Side-chain substitutions in an antibody against a DUF501 protein

The target is a DUF501 domain-containing protein from Thermotogaceae. Its binding site combines a helical surface bearing methionine, leucine and aromatic side chains with neighbouring loops rich in charged residues.

The target sequence is: MEGVLFEDVLIIERQIGRKPLGVRRVVLRCEHNFPVVIENECEIDGKPFPTLFWLVCPKLCREISRLEQLGWISRFEKIINEDPDFERAYIDAHLQVRELRDKVVRNEGARQILSRLGTGGIRNLRTVKCLHLHVADRLAGVKNPVGEMVLQMIDRPFCEGDRILCRELRA

The starting binder is an antibody Fv with these VH and VL sequences: VH: QVQLVQSGAEVKKPGASVKVSCKASGYTFTRYAINWVRQAPGQGLEWMGDIGPNPDDTQYDKKFQGRVTMTRDTSISTAYMELSRLRSDDTAVYYCARSLNLSNTPYAMDVWGQGTTVTVSS VL: DIQMTQSPSFLSASVGDRVTITCRASQGIILVLAWYQQKPEKAPKRLIYAASKLSSGVPSRFSGSGSGTEFTLTISSLQPEDFATYYCQQYYSYPLTFGQGTKLEIK

Backbone model:
């Protein structure tokens, strides 16, 4: 397993604008070596926190937010309800995260609660919640069809050229 | 300034092989896939396959499976496409084109090479 | 494999005309479609990605629309430099496939 550096935690805090919950590792980095996806602790003091993979790249987050503003959460929910093959793939993605999260939670009470939830704490596995969640899962290797489609709709997900946003986040 | 520059025109006989090169500049080569697309005279575009961003990841259209080999040398930012057992109907312009590919998810091609004419005739 | 079918195969139009080209996919591809312009003896140039998003440097007279299986490329006021062949292409799943092309000629 790849470790997490102290400098990474500081950068992640600035990327998300708050102290991170508990970073287990950096799953993916951009070409400029800044975190894009992190794996989080799903339990603090016995309390469950259901989001295993978190998207932290500010550029990619903004691109996804634009798709949310265009109504793509509702559009994917419609596809899930109308396409049985897409629905099956989406539910399987929830179950994959459930399995991965079970491996990192030690408190039995928290595990029992989390075993009933999909990715990001989704209770109804035919709802989407937000697109950032599914993109983080997909980039972490989960076979999430929503995350896959969102990525295909973004031409420039990462910084290119002379302006690298996260360089301005260093101390 | 992102550029893909291809090797020069080739004339080959049936049964031979051809290897076309595509040299990239102006971007981080290892972050993008290279696609190969051909166009026979007077015809449309035909996707052949892609390679990367990881060195061993290739996808070939089944039409070319067994005859095409796509490779690259990341130290010189160059991709190669080799097509073997050439036939006269392989006469075409061969293009390389880059695209993102995140987690084996294909993307649209945003920058194209100038094309390499390969003529197969006896 | 996903088949892409363009209509029409040939189109004759005058400078200033509004032109529409359609592209149909054999199965749903949501929005995962690109449009390319190719002039004679030149490499293709991407105009549109994600069905409707304009590539950098492409004039605003070009627009794309559609979702699922039916897509359109529209040129709102045809200019002399727009006479070319246009291709749609799905990148929803492997293998990537192009439409057969629409040749746009001056009337």
């Amino acid at each position: 397993m790849e470790g997490v550096l102290f400098e990474d935690v500081l950068i992640i805090e600035r990327q998300i604008g708050r102290k991170p919950l508990g970073v287990r590792r950096v799953v993916l980095r951009c070409e400029h070596n800044f975190p894009v996806v992190i794996e989080n602790e799903c339990e603090i003091d016995g309390k469950p926190f259901p989001t295993l993979f978190w998207l932290v790249c500010p550029k990619l987050c903004r691109e996804i937010s634009r798709l949310e503003q265009l109504g793509w959460i509702s559009r994917f929910e419609k596809i899930i309800n109308e396409d049985p093959d897409f629905e099956r793939a989406y539910i399987d993605a929830h179950l994959q995260v459930r399995e991965l999260r079970d491996k990192v939670v030690r408190n039995e009470g928290a595990r029992q609660i989390l075993s009933r939830l999909g990715t990001g704490g989704i209770r109804n596995l035919r709802t989407v919640k937000c697109l950032h969640l599914h993109v983080a899962d997909r980039l972490a290797g989960v076979k999430n069809p929503v995350g896959e489609m969102v990525l295909q709709m973004i031409d420039r997900p990462f910084c290119e050229g002379d302006r690298i946003l996260c360089r301005e986040l260093r101390a | 300034q992102v550029q893909l520059v291809q090797s020069g025109a080739e004339v080959k006989k049936p049964g031979a092989s051809v290897k076309v090169s595509c040299k990239a500049s102006g971007y981080t080569f290892t972050r993008y896939a290279i696609n190969w697309v051909r166009q026979a005279p007077g015809q449309g575009l035909e996707w052949m396959g892609d390679i990367g961003p990881n060195p061993d990841d290739t996808q070939y259209d089944k039409k070319f499976q067994g005859r095409v080999t796509m490779t690259r040398d990341t130290s010189i930012s160059t991709a190669y496409m080799e097509l073997s057992r050439l036939r006269s109907d392989d006469t075409a312009v061969y293009y390389c084109a880059r695209s993102l590919n995140l987690s084996n998810t294909p993307y649209a091609m945003d920058v194209w090479g100038q094309g390499t004419t390969v003529t197969v005739s006896s | 494999d996903i088949q892409m079918t363009q209509s029409p195969s040939f189109l004759s139009a005058s400078v200033g005309d509004r032109v529409t080209i359609t592209c149909r996919a054999s199965q749903g591809i949501i929005l995962v479609l690109a449009w390319y312009q190719q002039k004679p003896e030149k490499a293709p140039k991407r105009l549109i990605y994600a069905a409707s998003k304009l590539s950098s440097g492409v004039p605003s007279r070009f627009s794309g629309s559609g979702s699922g299986t039916e897509f359109t490329l529209t040129i709102s006021s045809l200019q002399p430099e727009d006479f070319a062949t246009y291709y749609c292409q799905q990148y929803y799943s492997y293998p990537l496939t192009f439409g057969q092309g629409t040749k746009l000629e001056i009337k």

All structures and effects on binding described here are computed rather than measured, and they may be mistaken. Numbering runs sequentially along each chain. Antibody residues are labelled VH or VL, and unlabelled residues belong to the target.

In the starting model, the first hypervariable loop of VH, CDR-H1, meets target E31 and E160, while CDR-H3 reaches R138 and the stretch from E148 to F158. VL covers W72, M149, Q152, M153 and D155. Each mutant is made from and compared with the template, meaning the best design so far.

The first mutant changes L to R at VH position 102 and V to L at VL position 32, and is predicted to be strongly deleterious. In the template, VH L102 rests against target F158 and VL V32 against Q152. The mutant cannot be placed reliably on the target, so its contacts are unknown. A charge in a nonpolar contact or crowding by the larger leucine could be responsible.

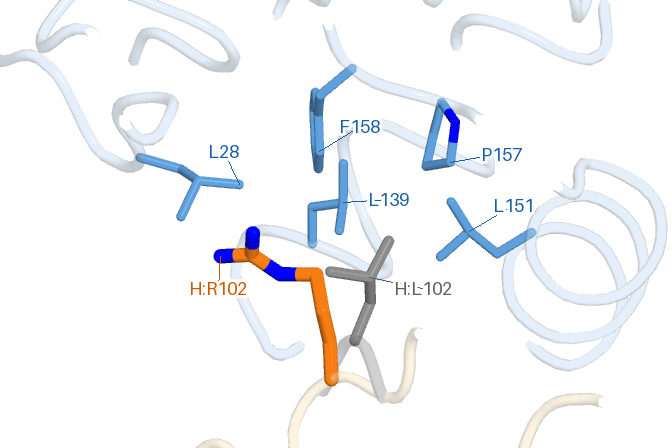
L to R at VH position 102 is overlaid on the template's pose, with the old side chain gray, the new one orange, and target L28, L139, L151, P157 and F158 blue. Only one of the repeated predictions is pictured each time, with dashes for its possible hydrogen bonds; the discussion ignores those that don't recur across predictions.

Changing S to L at VH position 103 is predicted to be beneficial. The serine, in CDR-H3, uses its backbone to hydrogen bond with target R138. Leucine keeps that bond and also packs against the arginine. Although arginine ends in a charge, its long side chain offers surface for packing, which probably accounts for the gain. This mutant becomes the template.

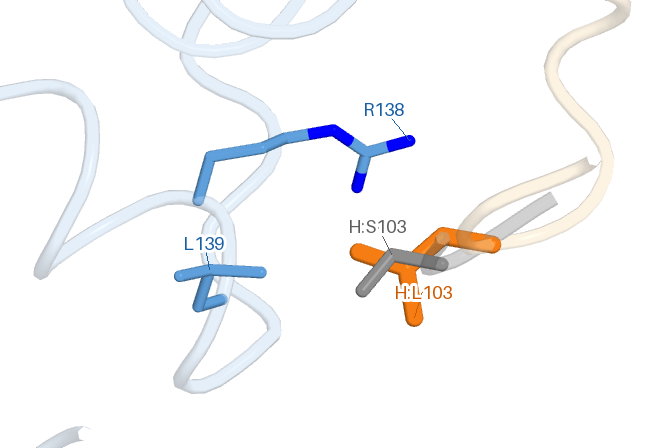
S to L at VH position 103 is shown beside target R138 and L139.

Next, Y to D at VH position 32 is combined with L to N at VH position 102, and the predicted effect is strongly deleterious. VH position 32 trades its hydrogen bond and packing with target E160 for a salt bridge to R156. VH N102 gives up the leucine's contact with L151, instead touching P157 and bonding to the I154 backbone. The new polar contacts apparently fail to repay what is lost, though neither substitution can be singled out.

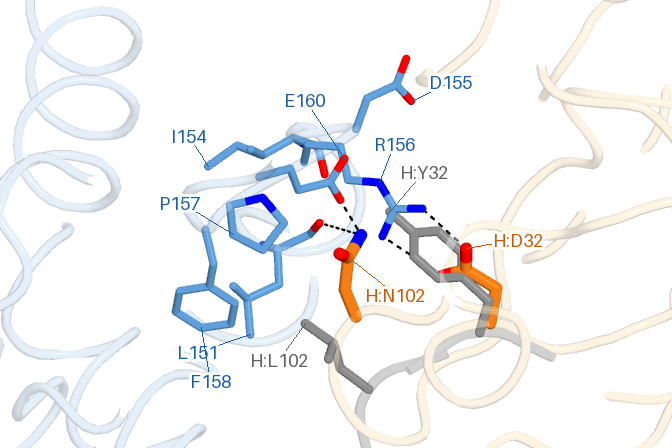
Y to D at VH position 32 and L to N at VH position 102 appear with target L151, I154, R156, P157 and E160.

A mutant carrying L to P at VH position 100 and Y to W at VL position 49 is also predicted to be strongly deleterious. The original residues lie against target P157 and D155, respectively, but no dependable model of the mutant complex emerges. Proline might distort CDR-H3, or tryptophan might be too bulky for this framework position.

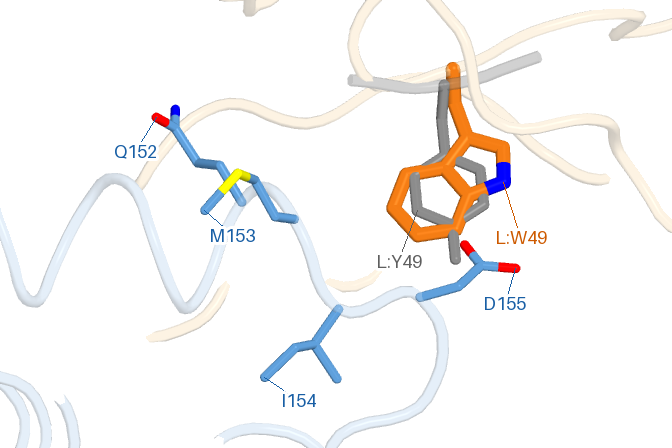
Y to W at VL position 49 is drawn with target Q152, M153, I154 and D155.

The single substitution of Y to A at VH position 32 is predicted to be deleterious. This CDR-H1 tyrosine both packs against target E160 and hydrogen bonds to it, whereas alanine makes no lasting contact. The short side chain presumably cannot span the gap, and new contacts from VL Y49 and VL Y91 do not appear to compensate.

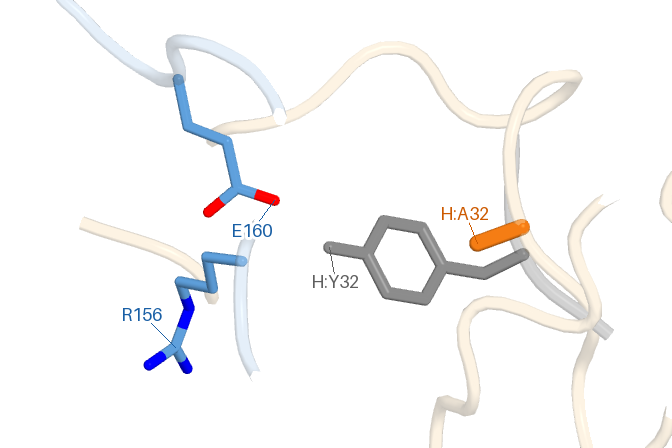
Y to A at VH position 32 is shown near target R156 and E160.

For Y to F at VH position 107, the effect is predicted to be neutral. Removing the hydroxyl from this CDR-H3 residue removes a hydrogen bond to the backbone of target L151, but the ring still lies against L151 and Q152. The bond therefore seems to contribute little overall. The template keeps its tyrosine.

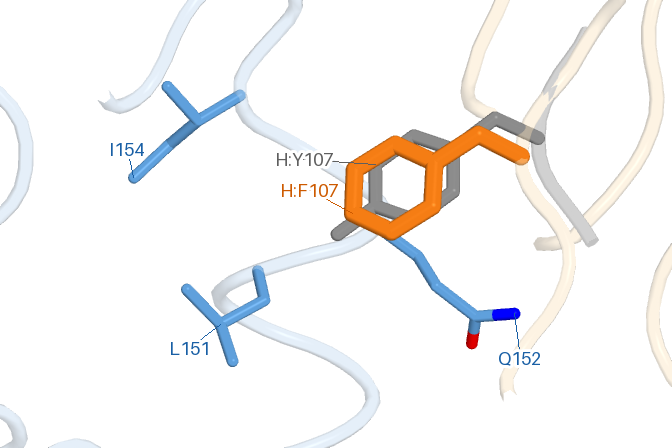
Y to F at VH position 107 appears beside target L151, Q152 and I154.

In CDR-L2, changing K to M at VL position 53 is predicted to be strongly beneficial. Lysine only grazes target L67 and M153, while methionine settles against both. It has similar reach and flexibility without the charge, which likely suits this nonpolar helical patch. Elsewhere, VL L31 gains contact with F76, and VH R31 with F158. The template now carries VL M53 along with VH L103.

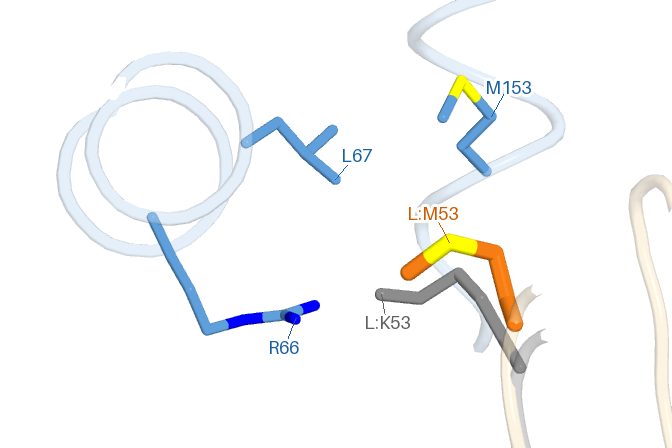
K to M at VL position 53 is drawn with target R66, L67 and M153.

The mutant with L to G at VH position 103 is predicted to be strongly deleterious. In the current template, the leucine packs against target R138 and L139 and makes a backbone hydrogen bond to R138. Glycine retains only a glancing contact with R138, and the salt bridge from VH R31 to target E31 also disappears. Lost packing and a more flexible loop are both plausible causes.

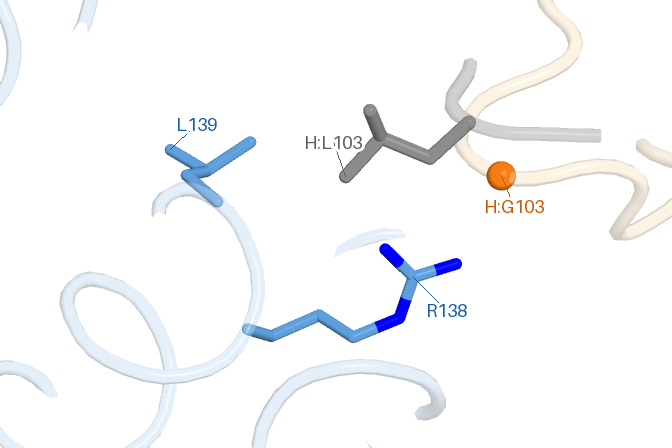
L to G at VH position 103 is shown with target R138 and L139.

At the base of CDR-H3, D to E at VH position 110 is predicted to be deleterious. Either acid forms a salt bridge with target R156 while lying near the negative charge of D155. The contacts do not explain why the longer side chain fares worse.

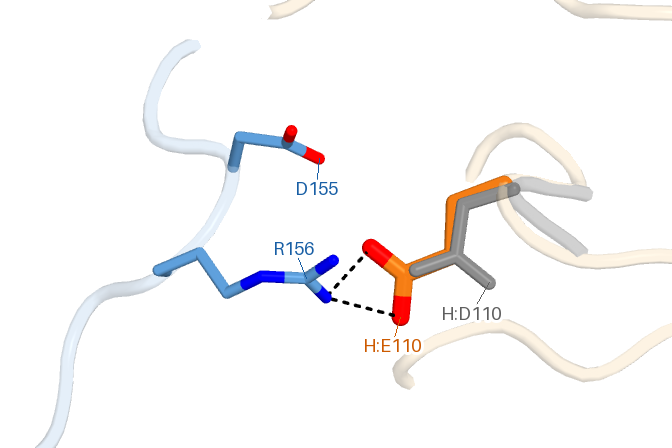
D to E at VH position 110 appears next to target D155 and R156.

Pairing Y to F at VH position 32 with A to K at VL position 50 is predicted to be strongly deleterious. Phenylalanine loses the hydrogen bond to target E160 and scarcely reaches it. In CDR-L2, lysine keeps the alanine's contact with M153, adds packing with M149 and Q152, and hydrogen bonds to Q152. However, VL L31, VL V32 and VL M53 lose their respective contacts with F76, M149 and L67. Lysine may be displacing its neighbours, but the two substitutions could share the cost.

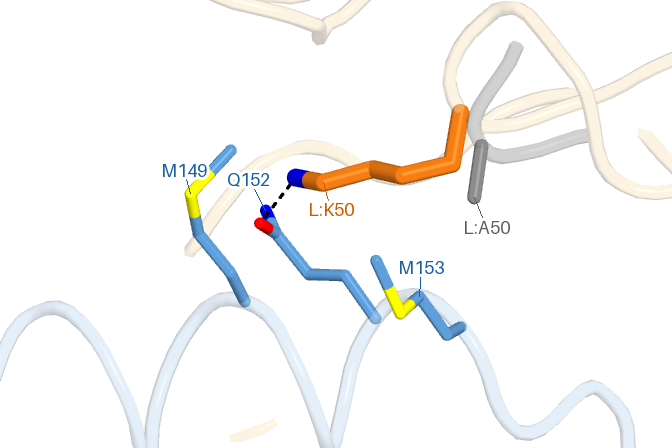
A to K at VL position 50 is drawn with target M149, Q152 and M153.

With L to E at VH position 102, the predicted effect is strongly deleterious. The leucine sits against target L151 and F158, and the glutamate mutant yields no trustworthy bound arrangement. Burying a carboxylate among nonpolar groups is costly, so this position probably needs a hydrophobic side chain. The earlier arginine and asparagine mutants fit that reading, although each carries a second substitution.

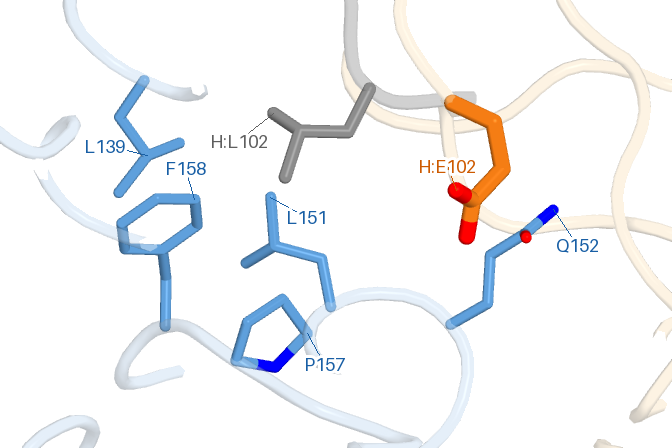
L to E at VH position 102 is overlaid on the template's pose near target L139, L151, Q152, P157 and F158.

Together, R to E at VH position 31 and M to Q at VL position 53 are predicted to be deleterious. The first replaces a salt bridge to target E31 with a close approach of two negative charges, and loses packing with target E31 and F158. The second keeps contact with M153 but lets go of L67. Repulsion and poorer nonpolar packing may both contribute.

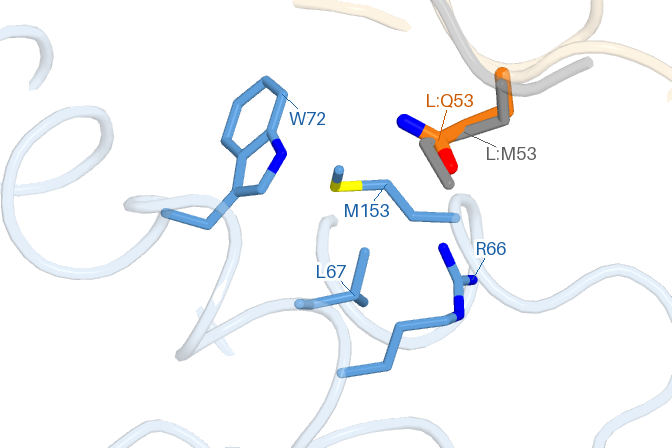
M to Q at VL position 53 is shown with target R66, L67, W72 and M153.

Within CDR-H1, T to I at VH position 28 plus R to T at VH position 31 is predicted to be deleterious. Both new side chains still touch target E31, but the hydrogen bond from VH T28 and the salt bridge from VH R31 are gone, as is the arginine's contact with F158. Packing alone seems a poor replacement for polar partners around a carboxylate.

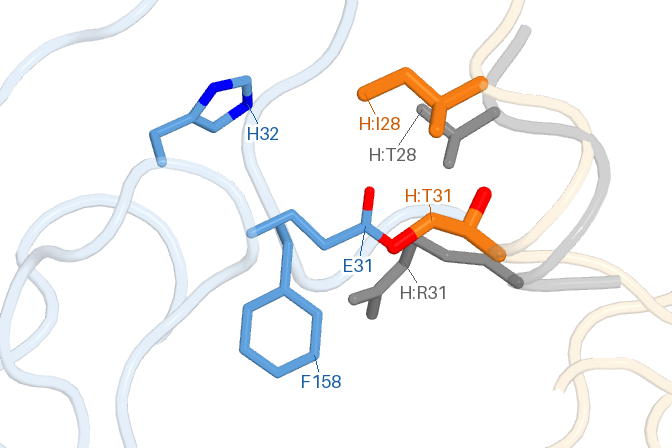
T to I at VH position 28 and R to T at VH position 31 appear with target E31, H32 and F158.

Changing L to S at VH position 103, which restores the starting residue, is predicted to be strongly deleterious. Serine keeps the backbone hydrogen bond to target R138 and adds one from its hydroxyl, yet gives up packing with R138 and L139. As with glycine, the result suggests that nonpolar bulk matters here. The penalty exceeds the earlier gain from leucine, perhaps because in this template the leucine also reaches L139.

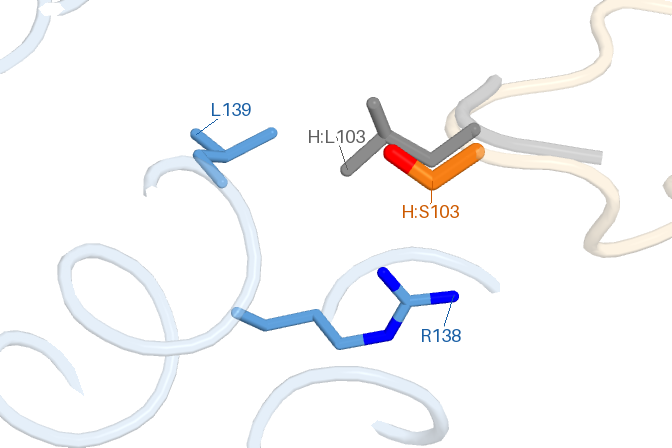
L to S at VH position 103 is drawn beside target R138 and L139.

In the framework, Y to N at VL position 49 is predicted to be strongly deleterious. Tyrosine lies against target M153 and D155 and hydrogen bonds to their backbones. Asparagine bonds to the backbones of Q152 and M153 but supplies none of that packing, and VH packing with L139, F158 and E160 also lapses. The ring may help seat the whole Fv, although the earlier tryptophan mutant cautions against assuming that any aromatic would serve.

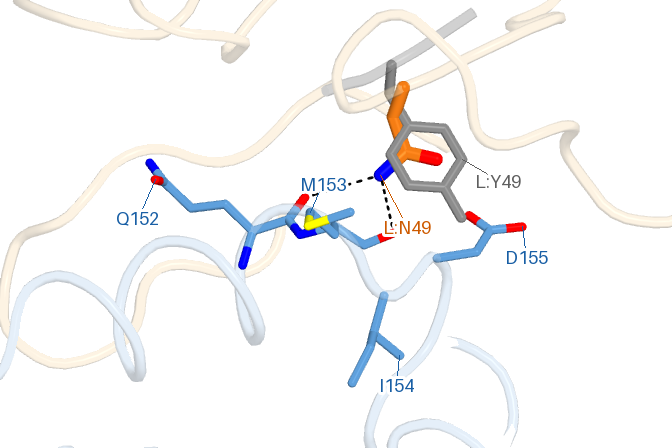
Y to N at VL position 49 is shown with target Q152, M153, I154 and D155.

Combining L to R at VH position 100 with S to V at VL position 52 is predicted to be beneficial. Arginine preserves the leucine's packing with target P157 and adds hydrogen bonds to the backbones of L151, I154 and D155, whose carbonyls are natural partners for its guanidinium group. In CDR-L2, valine rests against W72, which serine only brushes. VH Y107 gains contacts, while VH T105 and VH R31 lose some. Either substitution or both could supply the benefit, and both enter the template.

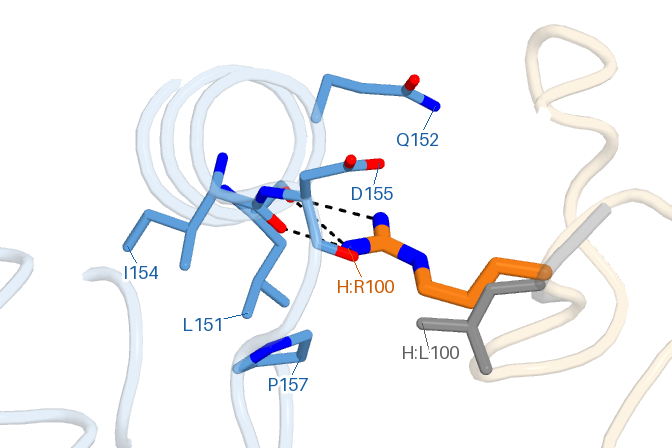
L to R at VH position 100 appears with target L151, Q152, I154, D155 and P157.

This mutant is the best of the series, with a confidently modelled interface and a large predicted improvement over the start. It differs from the starting design in carrying VH R100, VH L103, VL V52 and VL M53.

Its sequences are: VH: QVQLVQSGAEVKKPGASVKVSCKASGYTFTRYAINWVRQAPGQGLEWMGDIGPNPDDTQYDKKFQGRVTMTRDTSISTAYMELSRLRSDDTAVYYCARSRNLLNTPYAMDVWGQGTTVTVSS VL: DIQMTQSPSFLSASVGDRVTITCRASQGIILVLAWYQQKPEKAPKRLIYAAVMLSSGVPSRFSGSGSGTEFTLTISSLQPEDFATYYCQQYYSYPLTFGQGTKLEIK

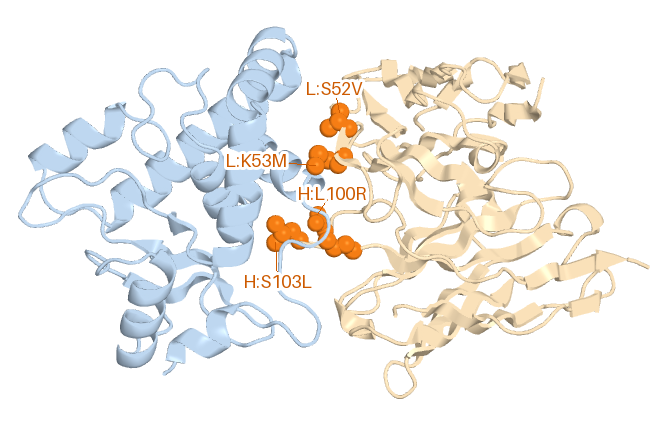
The whole final complex shows the target in pale blue and the binder in pale orange, with side chains that differ from the start as orange spheres.

Against this target, the predictions favor nonpolar packing from both chains: leucine at VH 102 against L151 and F158, leucine at VH 103 against R138 and L139, and methionine at VL 53 against L67 and M153. They also favor tyrosine at VL 49 over M153 and D155. Arginine at VH 100, bonding to the target backbone, and valine at VL 52, against W72, are supported as a pair.

Around the charged loops, the models prefer tyrosine at VH 32 for E160 and aspartate over glutamate at VH 110 for R156. Double mutants give less direct support for threonine at VH 28 and arginine at VH 31 near target E31, and for a small residue at VL 50. The hydroxyl of VH Y107 appears dispensable. The predictions disfavor putting charge into the nonpolar patches, shrinking the side chains that cover them, or giving up close packing for an extra hydrogen bond.